# Mutations in an antibody Fv against a cellulose binding domain-containing protein

The target was a cellulose binding domain-containing protein from uncultured Acetatifactor sp.

Target sequence: MVTAKVVTSWESGGATYFQYDLTLSNETDTRQDGWTIRLTFSSDITLQNGWNGNYEVNGNVLTISSMDYNAKIEKGGSVDDVGFVIQTDADCTLGN

Starting Fv, numbered sequentially along each chain: VH: EVKLLESGPGLVQPSQTLSLTCTVSGFPYNFPAVSWVRQPPGKGLEWIAAIFFMDYAKYNSALKSRLSINRDTSKSQVFLKMNSLQTEDTAIYFCTRYTGFTGFGYWGPGTMVTVSS VL: DIQMTQSPPSLSASLGDKVTITCQASQDVDYYVAWYQQKPGKAPRQLIRYTSTLSLGTPSRFSGSGSGRDFSFSISNVASEDIASYYCLQSDDDPTFGAGTKLEIK

The predicted pose of the binder on its target:
């Protein structure tokens, strides 16, 4: 299960920026080994920085996949230190 | 291994400007959101400032008029200035890493600042 | 600013006791609460994050629970090394700490 939080947002040079932090929890009965998250935004985004994941942007979709060091999530465990900064339109929101 | 290390002047006089440096190393990525937290002797913890990506800064509202936070990414250093020091600013000042989910997971050992004439 | 009302301000416990510390937020902070242990002359150490997740190296006798405005932190089987001050923190907005709880062993 993926939970996302807007940590902060700001404007610079006429553009809007958002920092998102993520937590990934393993609510299954088995250890997870490797993960991929797809986040769809209401408009196109530009990735400024991302950490603790491999990041790929396609228009309004951000794909995040595990690093070797955080690919394994024990039953009931979580990965809490994944996050990124994106440049967006001011009204851009994370969708379902 | 993540490390944060504060350095500062130790003893300063009232009305002077405090300058603190936090040196950061060991993150597996190149973007730490860095925060300062202080603790007056025998008292609780108080968040005072944070610096984010692109030098975006946030400040404790009660202290904002006296504070500035900046960084030099080439040296992996974060700088805090506090103007118009008063004896009530005597505290241990800690440098921390900040995230919204985890709060302050990594702490420096702190540096003591005494404001006394 | 979000205020964290931490209670009690001090506790005295016997070895092996279970103790509970509470924090109440002035508004809903979802699950964005962490708990810190601080020994004299040392930096705080995070024991629990995101209400109930044990931080790396935290013994399982520490626990956290709650949501929204009301949060609890418990130590089961209190040991002498638990002599410290304990603080809650909310990080839903600009971070704020509770006033702290000093734990002593009698």
């Amino acid at each position: 299960m993926v939970t996302a939080k807007v940590v902060t947002s700001w404007e610079s040079g006429g553009a809007t920026y958002f920092q998102y932090d993520l937590t990934l929890s393993n609510e299954t009965d088995t250890r997870q080994d490797g993960w991929t998250i797809r986040l769809t935004f209401s408009s196109d985004i530009t990735l400024q920085n991302g950490w603790n994941g491999n990041y790929e942007v396609n228009g309004n979709v951000l794909t995040i996949s595990s690093m070797d060091y955080n690919a394994k999530i024990e039953k009931g465990g979580s990965v809490d230190d994944v996050g990124f900064v994106i440049q967006t339109d001011a009204d851009c929101t994370l969708g379902n | 291994e993540v490390k944060l290390l504060e350095s500062g002047p130790g003893l300063v006089q009232p009305s002077q400007t405090l300058s603190l440096t936090c040196t950061v190393s060991g993150f597996p990525y190149n973007f730490p959101a860095v925060s300062w937290v202080r603790q007056p002797p025998g008292k609780g913890l108080e968040w005072i400032a944070a610096i984010f990506f692109m030098d975006y800064a946030k400040y404790n509202s009660a202290l904002k008029s006296r504070l500035s936070i900046n960084r030099d990414t080439s040296k992996s250093q974060v700088f805090l200035k506090m103007n118009s020091l008063q004896t009530e600013d005597t505290a241990i000042y800690f440098c921390t890493r900040y995230t919204g989910f985890t709060g302050f997971g990594y702490w420096g050992p702190g540096t003591m600042v005494t404001v006394s004439s | 600013d979000i205020q964290m009302t931490q209670s009690p301000p001090s506790l005295s416990a016997s070895l092996g006791d279970k103790v509970t510390i509470t924090c109440q937020a002035s508004q809903d902070v979802d699950y964005y609460v962490a708990w810190y242990q601080q020994k004299p002359g040392k930096a705080p150490r995070q024991l629990i994050r995101y209400t109930s997740t044990l931080s790396l190296g935290t013994p399982s006798r520490f626990s956290g629970s709650g949501s929204g405005r009301d949060f609890s932190f418990s130590i089961s089987n209190v040991a002498s090394e638990d002599i410290a001050s304990y603080y809650c923190l909310q990080s839903d907005d600009d971070p704020t700490f509770g006033a702290g709880t000093k734990l002593e062993i009698k």

All structures and binding effects were computed, not measured.

## Step 1

With heavy G100R and F101L in place, the binder was predicted to bind far worse than the starting design, the current lead. In CDR-H3, Gly100 had made a backbone hydrogen bond to target Asp21, while Phe101 lay across Thr3–Lys5 and Asp21–Thr23. The variant had no reliable pose; crowding at 100 or losing the broad ring could have been responsible.

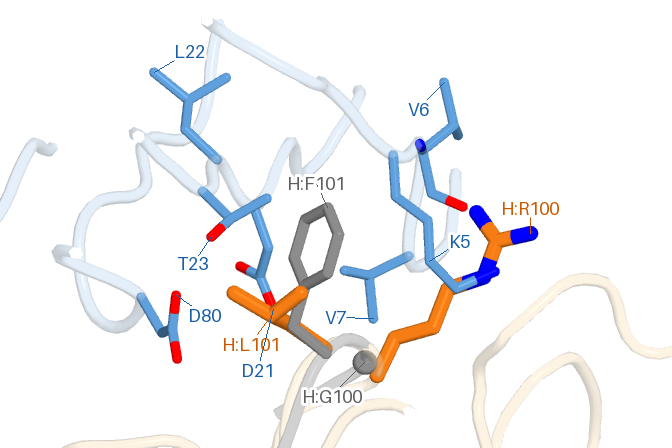
Heavy G100R and F101L overlaid on the earlier pose near target Lys5 and Asp21, with old side chains gray, new ones orange and target residues blue. Each close-up shows one of several predicted models, with close polar atoms joined by dashes; the text counts only contacts that most of the models share.

## Step 2

The predicted effect of heavy Y29R, F53S and T99D with light Y32F was a large reduction in binding. No dependable pose emerged. Serine probably could not replace the packing of heavy Phe53 on target Trp10, Gln48, Asn49 and Val85, and heavy Asp99 may have been repelled by target Asp21 and Asp81.

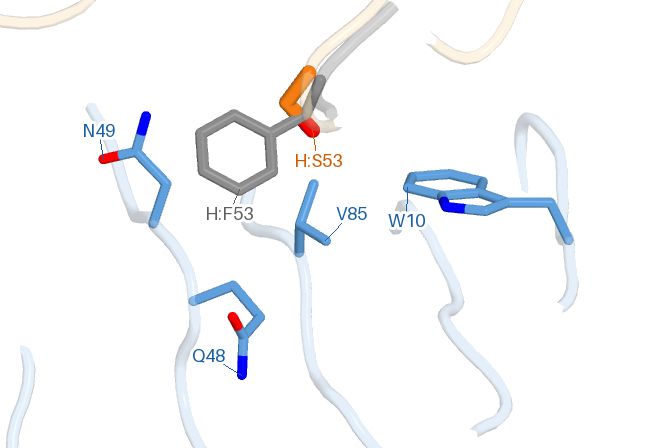
Heavy F53S overlaid on the earlier pose beside target Trp10, Gln48, Asn49 and Val85.

## Step 3

Heavy Y56H and G100R greatly weakened predicted binding, leaving the pose uncertain. In CDR-H2, Tyr56 had rested on target Thr8 and Trp10. G100R had now appeared in two heavy losses, which cast suspicion on it without isolating it.

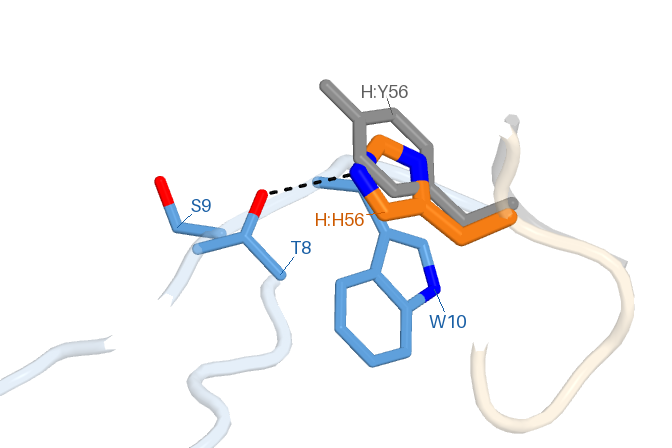
Heavy Y56H with target Thr8, Ser9 and Trp10.

## Step 4

Once heavy F53I and K58Y were made, the binder was expected to grip far more loosely than the current lead. It could not be placed with confidence. Lys58 had only grazed target Thr8, so replacing the flat, well-packed Phe53 ring with a branched side chain seemed the likelier cause.

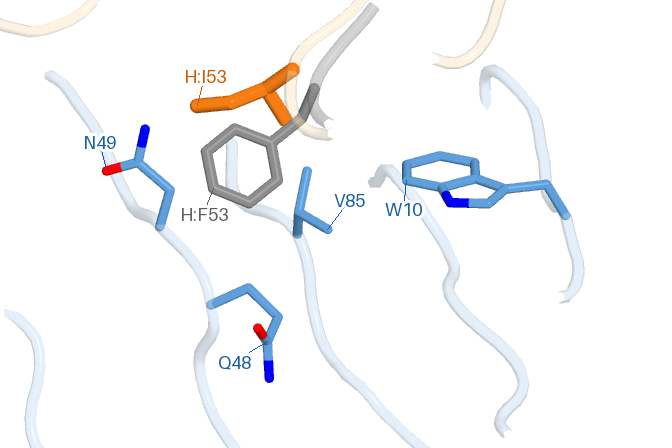
Heavy F53I overlaid on the earlier pose near target Trp10, Gln48, Asn49 and Val85.

## Step 5

Heavy Y29R gave a binder predicted to bind about as strongly as the current lead and was not kept. Tyr29 in CDR-H1 had lacked a stable contact, whereas arginine packed on target Tyr69 and formed a salt bridge with Asp81. Why these contacts brought no gain was unclear.

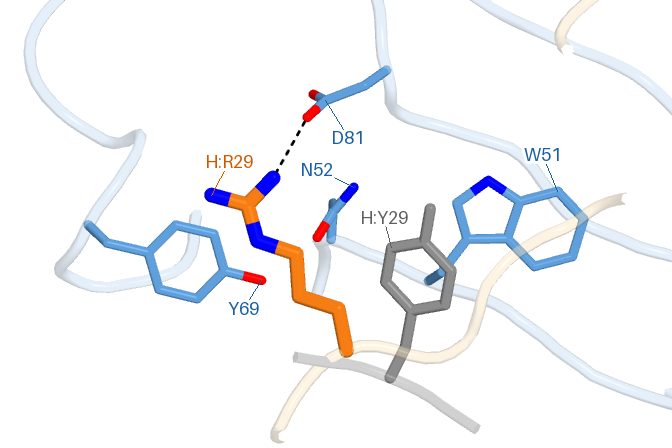
Heavy Y29R with target Trp51, Tyr69 and Asp81.

## Step 6

With heavy F31Y, Y56P and T99N and light R49S, modelled binding was far worse, and no pose was convincing. Heavy Phe31 had packed on target Trp51, and light framework Arg49 had paired with target Asp80. Serine could not keep that salt bridge, and proline may have distorted CDR-H2.

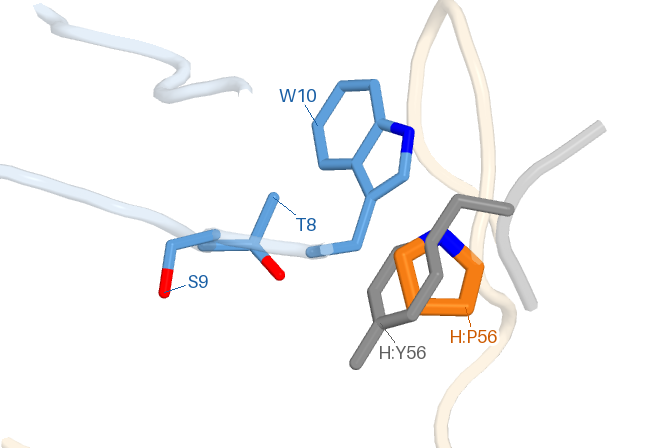
Heavy Y56P with target Thr8, Ser9 and Trp10.

## Step 7

The predicted effect of heavy T102R on binding was an improvement, and the variant became the current lead. Threonine had only brushed target Asp80, whereas arginine formed salt bridges with Asp80 and Asp81. Its length and positive charge evidently suited this acidic loop.

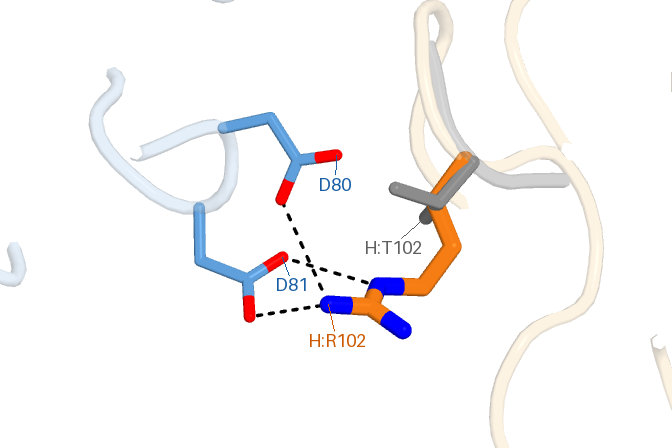
Heavy T102R with target Asp80 and Asp81.

## Step 8

Heavy M54L, T99R and G100V with light Y32E weakened predicted binding. Heavy Leu54 added target Gln48 to its Trp10 and Tyr17 contacts, Arg99 formed a salt bridge with target Asp21, and Val100 pressed on target Lys5, Val7 and Asp21. Light Glu32 paired with Lys5.

However, light Arg49 lost its salt bridge to target Asp80, light Asp92 its backbone hydrogen bond to Lys5, and heavy Phe53 its contact with Asn49. The new contacts apparently came at the expense of established ones.

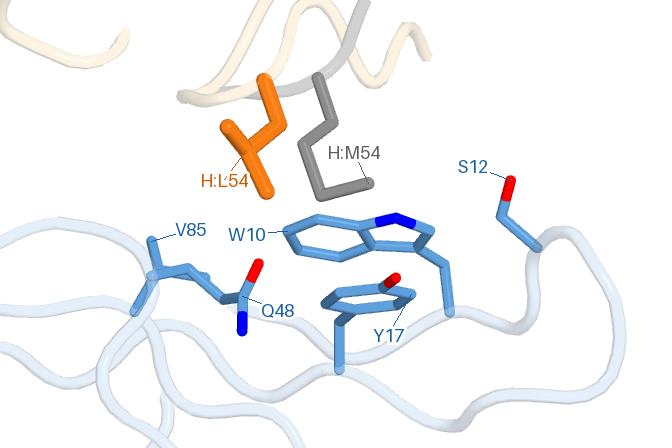
Heavy M54L with target Trp10, Tyr17 and Gln48.

## Step 9

Once heavy F52H and light Y32D were made, the predicted grip was far looser, with no trustworthy pose. Heavy Phe52 had packed on target Thr8, and light Tyr32 on target Lys5. Both replacements were smaller and more polar, plausibly sacrificing that packing.

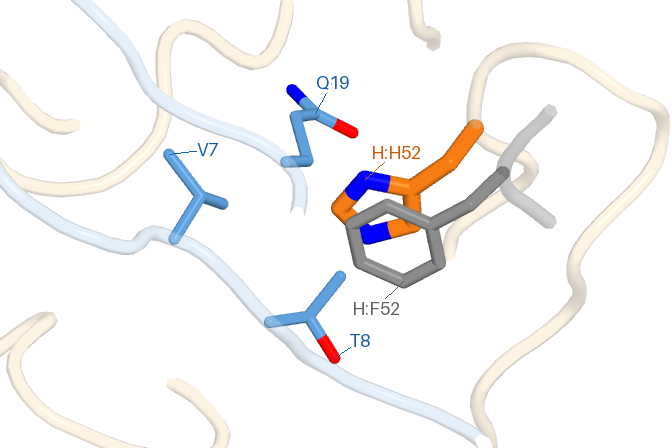
Heavy F52H with target Val7, Thr8 and Gln19.

## Step 10

Heavy Y56H with light V33F was predicted to bind more strongly and became the current lead. His56 retained packing on target Thr8 and Trp10 and added a hydrogen bond to Thr8, as its ring nitrogens allowed. Light position 33 had no lasting target contact before or after, though an indirect contribution remained possible. The result further implicated G100R in step 3.

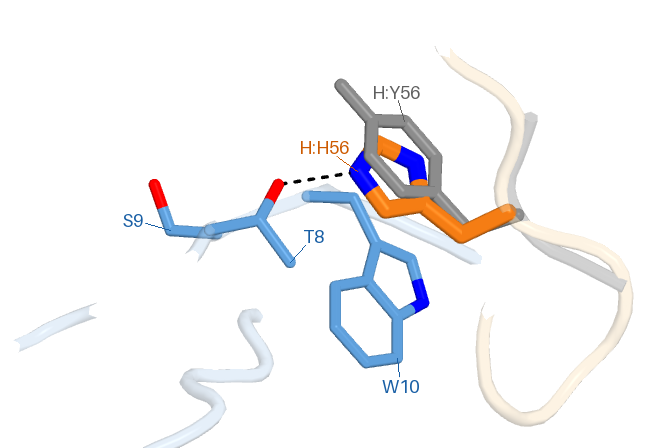
Heavy Y56H beside target Thr8, Ser9 and Trp10.

## Step 11

With heavy N30V and F31M and light Y32K and S91T, the binder was predicted to bind far worse and had no credible pose. Of the replaced residues, only light Tyr32 had packed steadily on the target, at Lys5. Lysine there may have introduced charge repulsion.

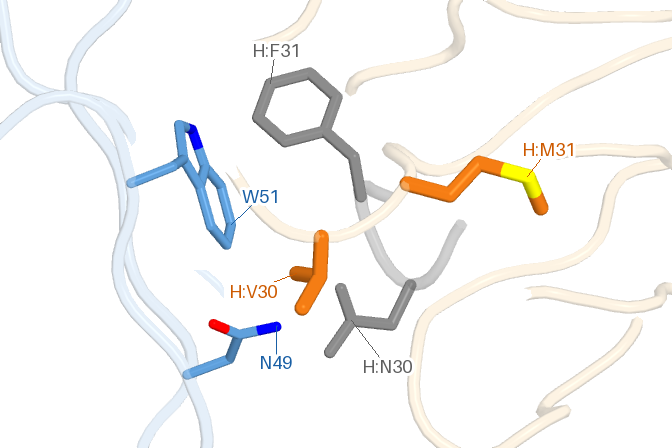
Heavy N30V and F31M with target Asn49 and Trp51.

## Step 12

The computed effect of heavy Y98F and light Y32F was improved binding, and both were carried forward. Heavy Phe98 still just skimmed target Val7, and light Phe32 still packed on target Lys5. The hydroxyls appeared dispensable, but the unchanged contacts did not explain the gain.

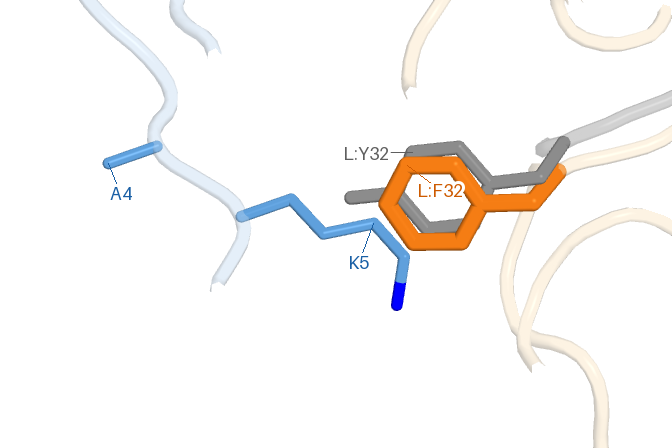
Light Y32F with target Ala4 and Lys5.

## Step 13

Heavy P32I left predicted binding essentially unchanged and was not retained. Proline had made marginal contact with target Trp51 and isoleucine made no consistent contact, suggesting that this CDR-H1 position contributed little.

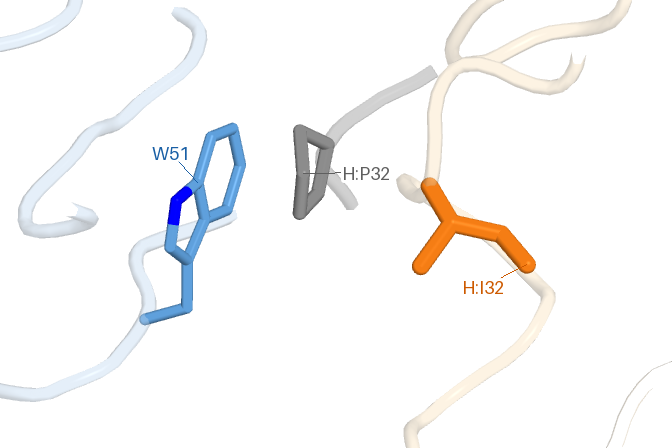
Heavy P32I with target Trp51.

## Step 14

Once heavy F53Y and H56L were made, the binder was expected to hold the target far more loosely. Tyr53 kept its packing on target Gln48, Asn49 and Val85 and gained a hydrogen bond to the Gln48 backbone. Leu56 still packed on target Thr8 and Trp10 but could not hydrogen-bond to Thr8. That loss, or the cost of burying the new hydroxyl, may have outweighed the added bond.

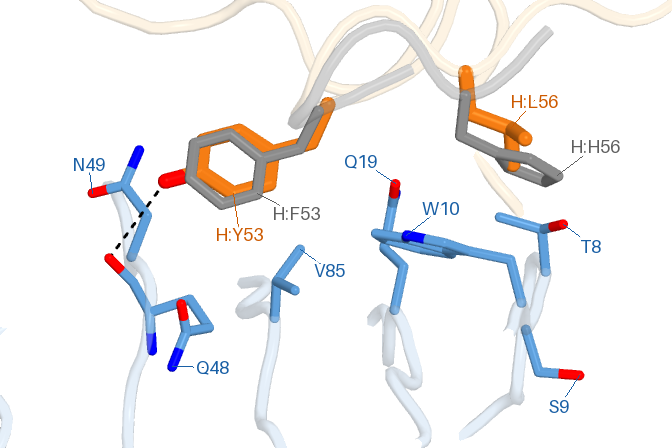
Heavy F53Y and H56L with target Thr8, Trp10, Gln48, Asn49 and Val85.

## Step 15

Heavy G100Q gave a binder predicted to bind far more weakly than the current lead. Glutamine preserved the backbone hydrogen bond to target Asp21 and added packing on Lys5 and Val7. Since this mutation stood alone, glycine itself seemed important, perhaps for a close approach to the target or for the shape of CDR-H3.

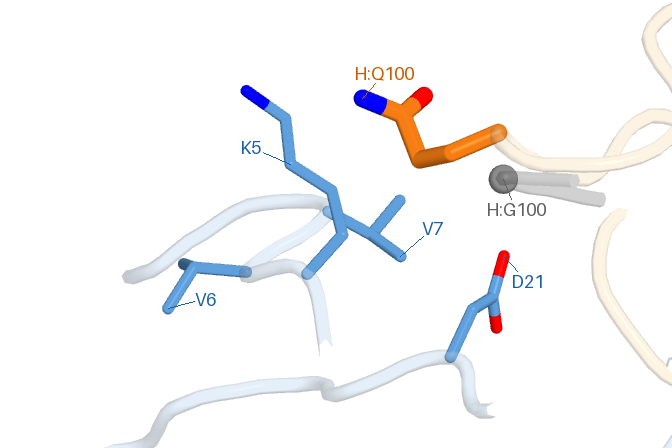
Heavy G100Q with target Lys5, Val7 and Asp21.

## Step 16

With heavy N30M and H56E in place, predicted binding was far worse. Met30 gained packing on target Trp51, heavy Met54 reached target Gln48, and heavy Arg97 paired with target Asp81. Glu56, however, kept only the target Trp10 contact, losing both packing and the hydrogen bond at Thr8. As in step 14, removing His56 was a plausible cause.

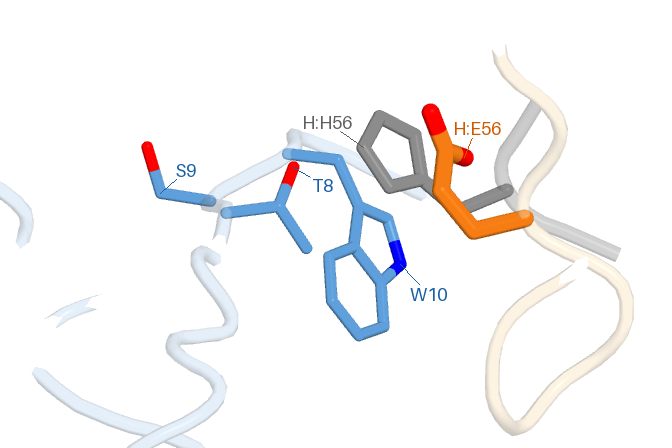
Heavy H56E with target Thr8, Ser9 and Trp10.

## Step 17

The predicted effect of heavy G100Y and light S91K was a large reduction in binding. Tyr100 kept the backbone bond to target Asp21 and packed on Lys5 and Asp21, while Lys91 only grazed target Val7. Heavy Phe101 lost target Ala4, light Phe32 lost Lys5, and light Arg49 lost Asp80, consistent with added bulk displacing neighbouring contacts.

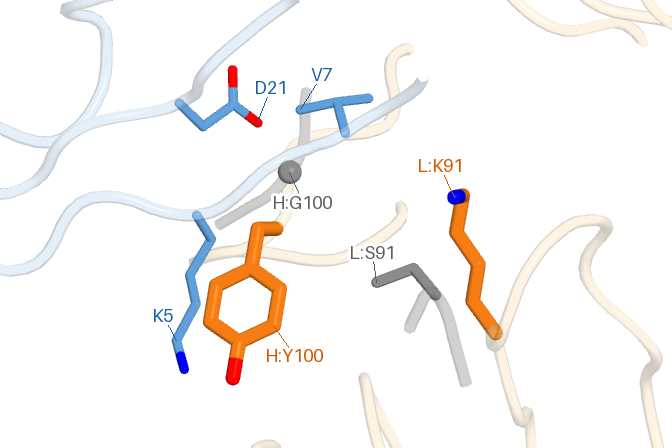
Heavy G100Y and light S91K with target Lys5, Val7 and Asp21.

## Step 18

Heavy N30E and V34I with light Y31K and S91Y strengthened predicted binding, and all were kept. None of the new residues touched the target steadily, and light Ser91 had made only slight contact with target Lys5. Loop support or overall charge may have mattered, but the contacts offered no explanation.

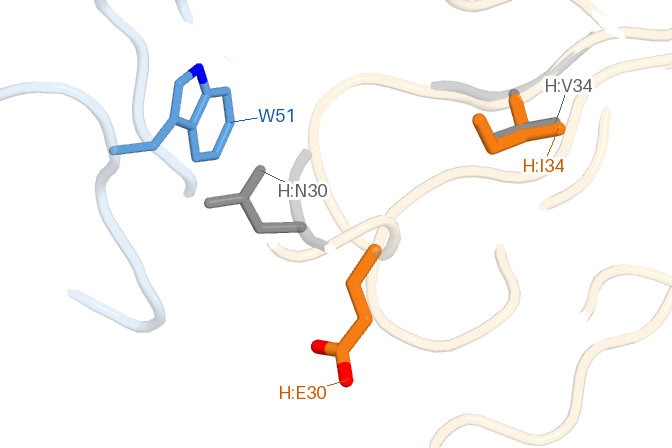
Heavy N30E and V34I with target Trp51.

## Final design and target preferences

The step 18 variant was the best overall, with a confidently modelled interface and far better predicted binding than the start. It carried heavy N30E, V34I, Y56H, Y98F and T102R and light Y31K, Y32F, V33F and S91Y.

Final sequence: VH: EVKLLESGPGLVQPSQTLSLTCTVSGFPYEFPAISWVRQPPGKGLEWIAAIFFMDHAKYNSALKSRLSINRDTSKSQVFLKMNSLQTEDTAIYFCTRFTGFRGFGYWGPGTMVTVSS VL: DIQMTQSPPSLSASLGDKVTITCQASQDVDKFFAWYQQKPGKAPRQLIRYTSTLSLGTPSRFSGSGSGRDFSFSISNVASEDIASYYCLQYDDDPTFGAGTKLEIK

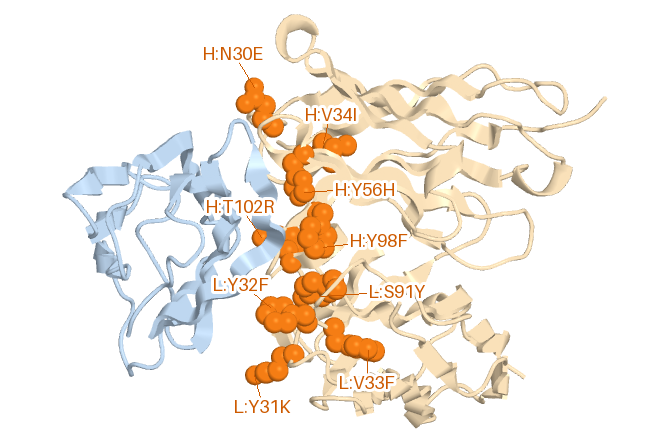
The final complex, with the target pale blue, the binder pale orange and side chains that differ from the start as orange spheres.

The predictions favored nonpolar packing on the target's strands. Heavy Phe101 covered target Thr3–Lys5 and Asp21–Thr23, Phe52 met Val7 and Thr8, Phe53 met Gln48, Asn49 and Val85, Met54 met Trp10 and Tyr17, and Phe31 met Trp51. At heavy 56 they favored histidine, which both packed and hydrogen-bonded to target Thr8. Target Lys5 was best served by an aromatic ring at light 32 alongside the salt bridge and backbone bond of light Asp92.

The target's acidic loop favored positive and polar partners. In the final model, light Arg49 paired with Asp80, while heavy Arg97 and Arg102 paired with Asp81 and heavy Thr99 hydrogen-bonded to it.

The predictions most clearly disfavored replacing heavy Gly100, whose backbone bonded to target Asp21. Variants that replaced heavy Phe53 or His56, or put a charge at light 32, also fared worse, though always alongside other mutations. Extra contacts did not by themselves improve predicted binding, particularly when established ones were lost.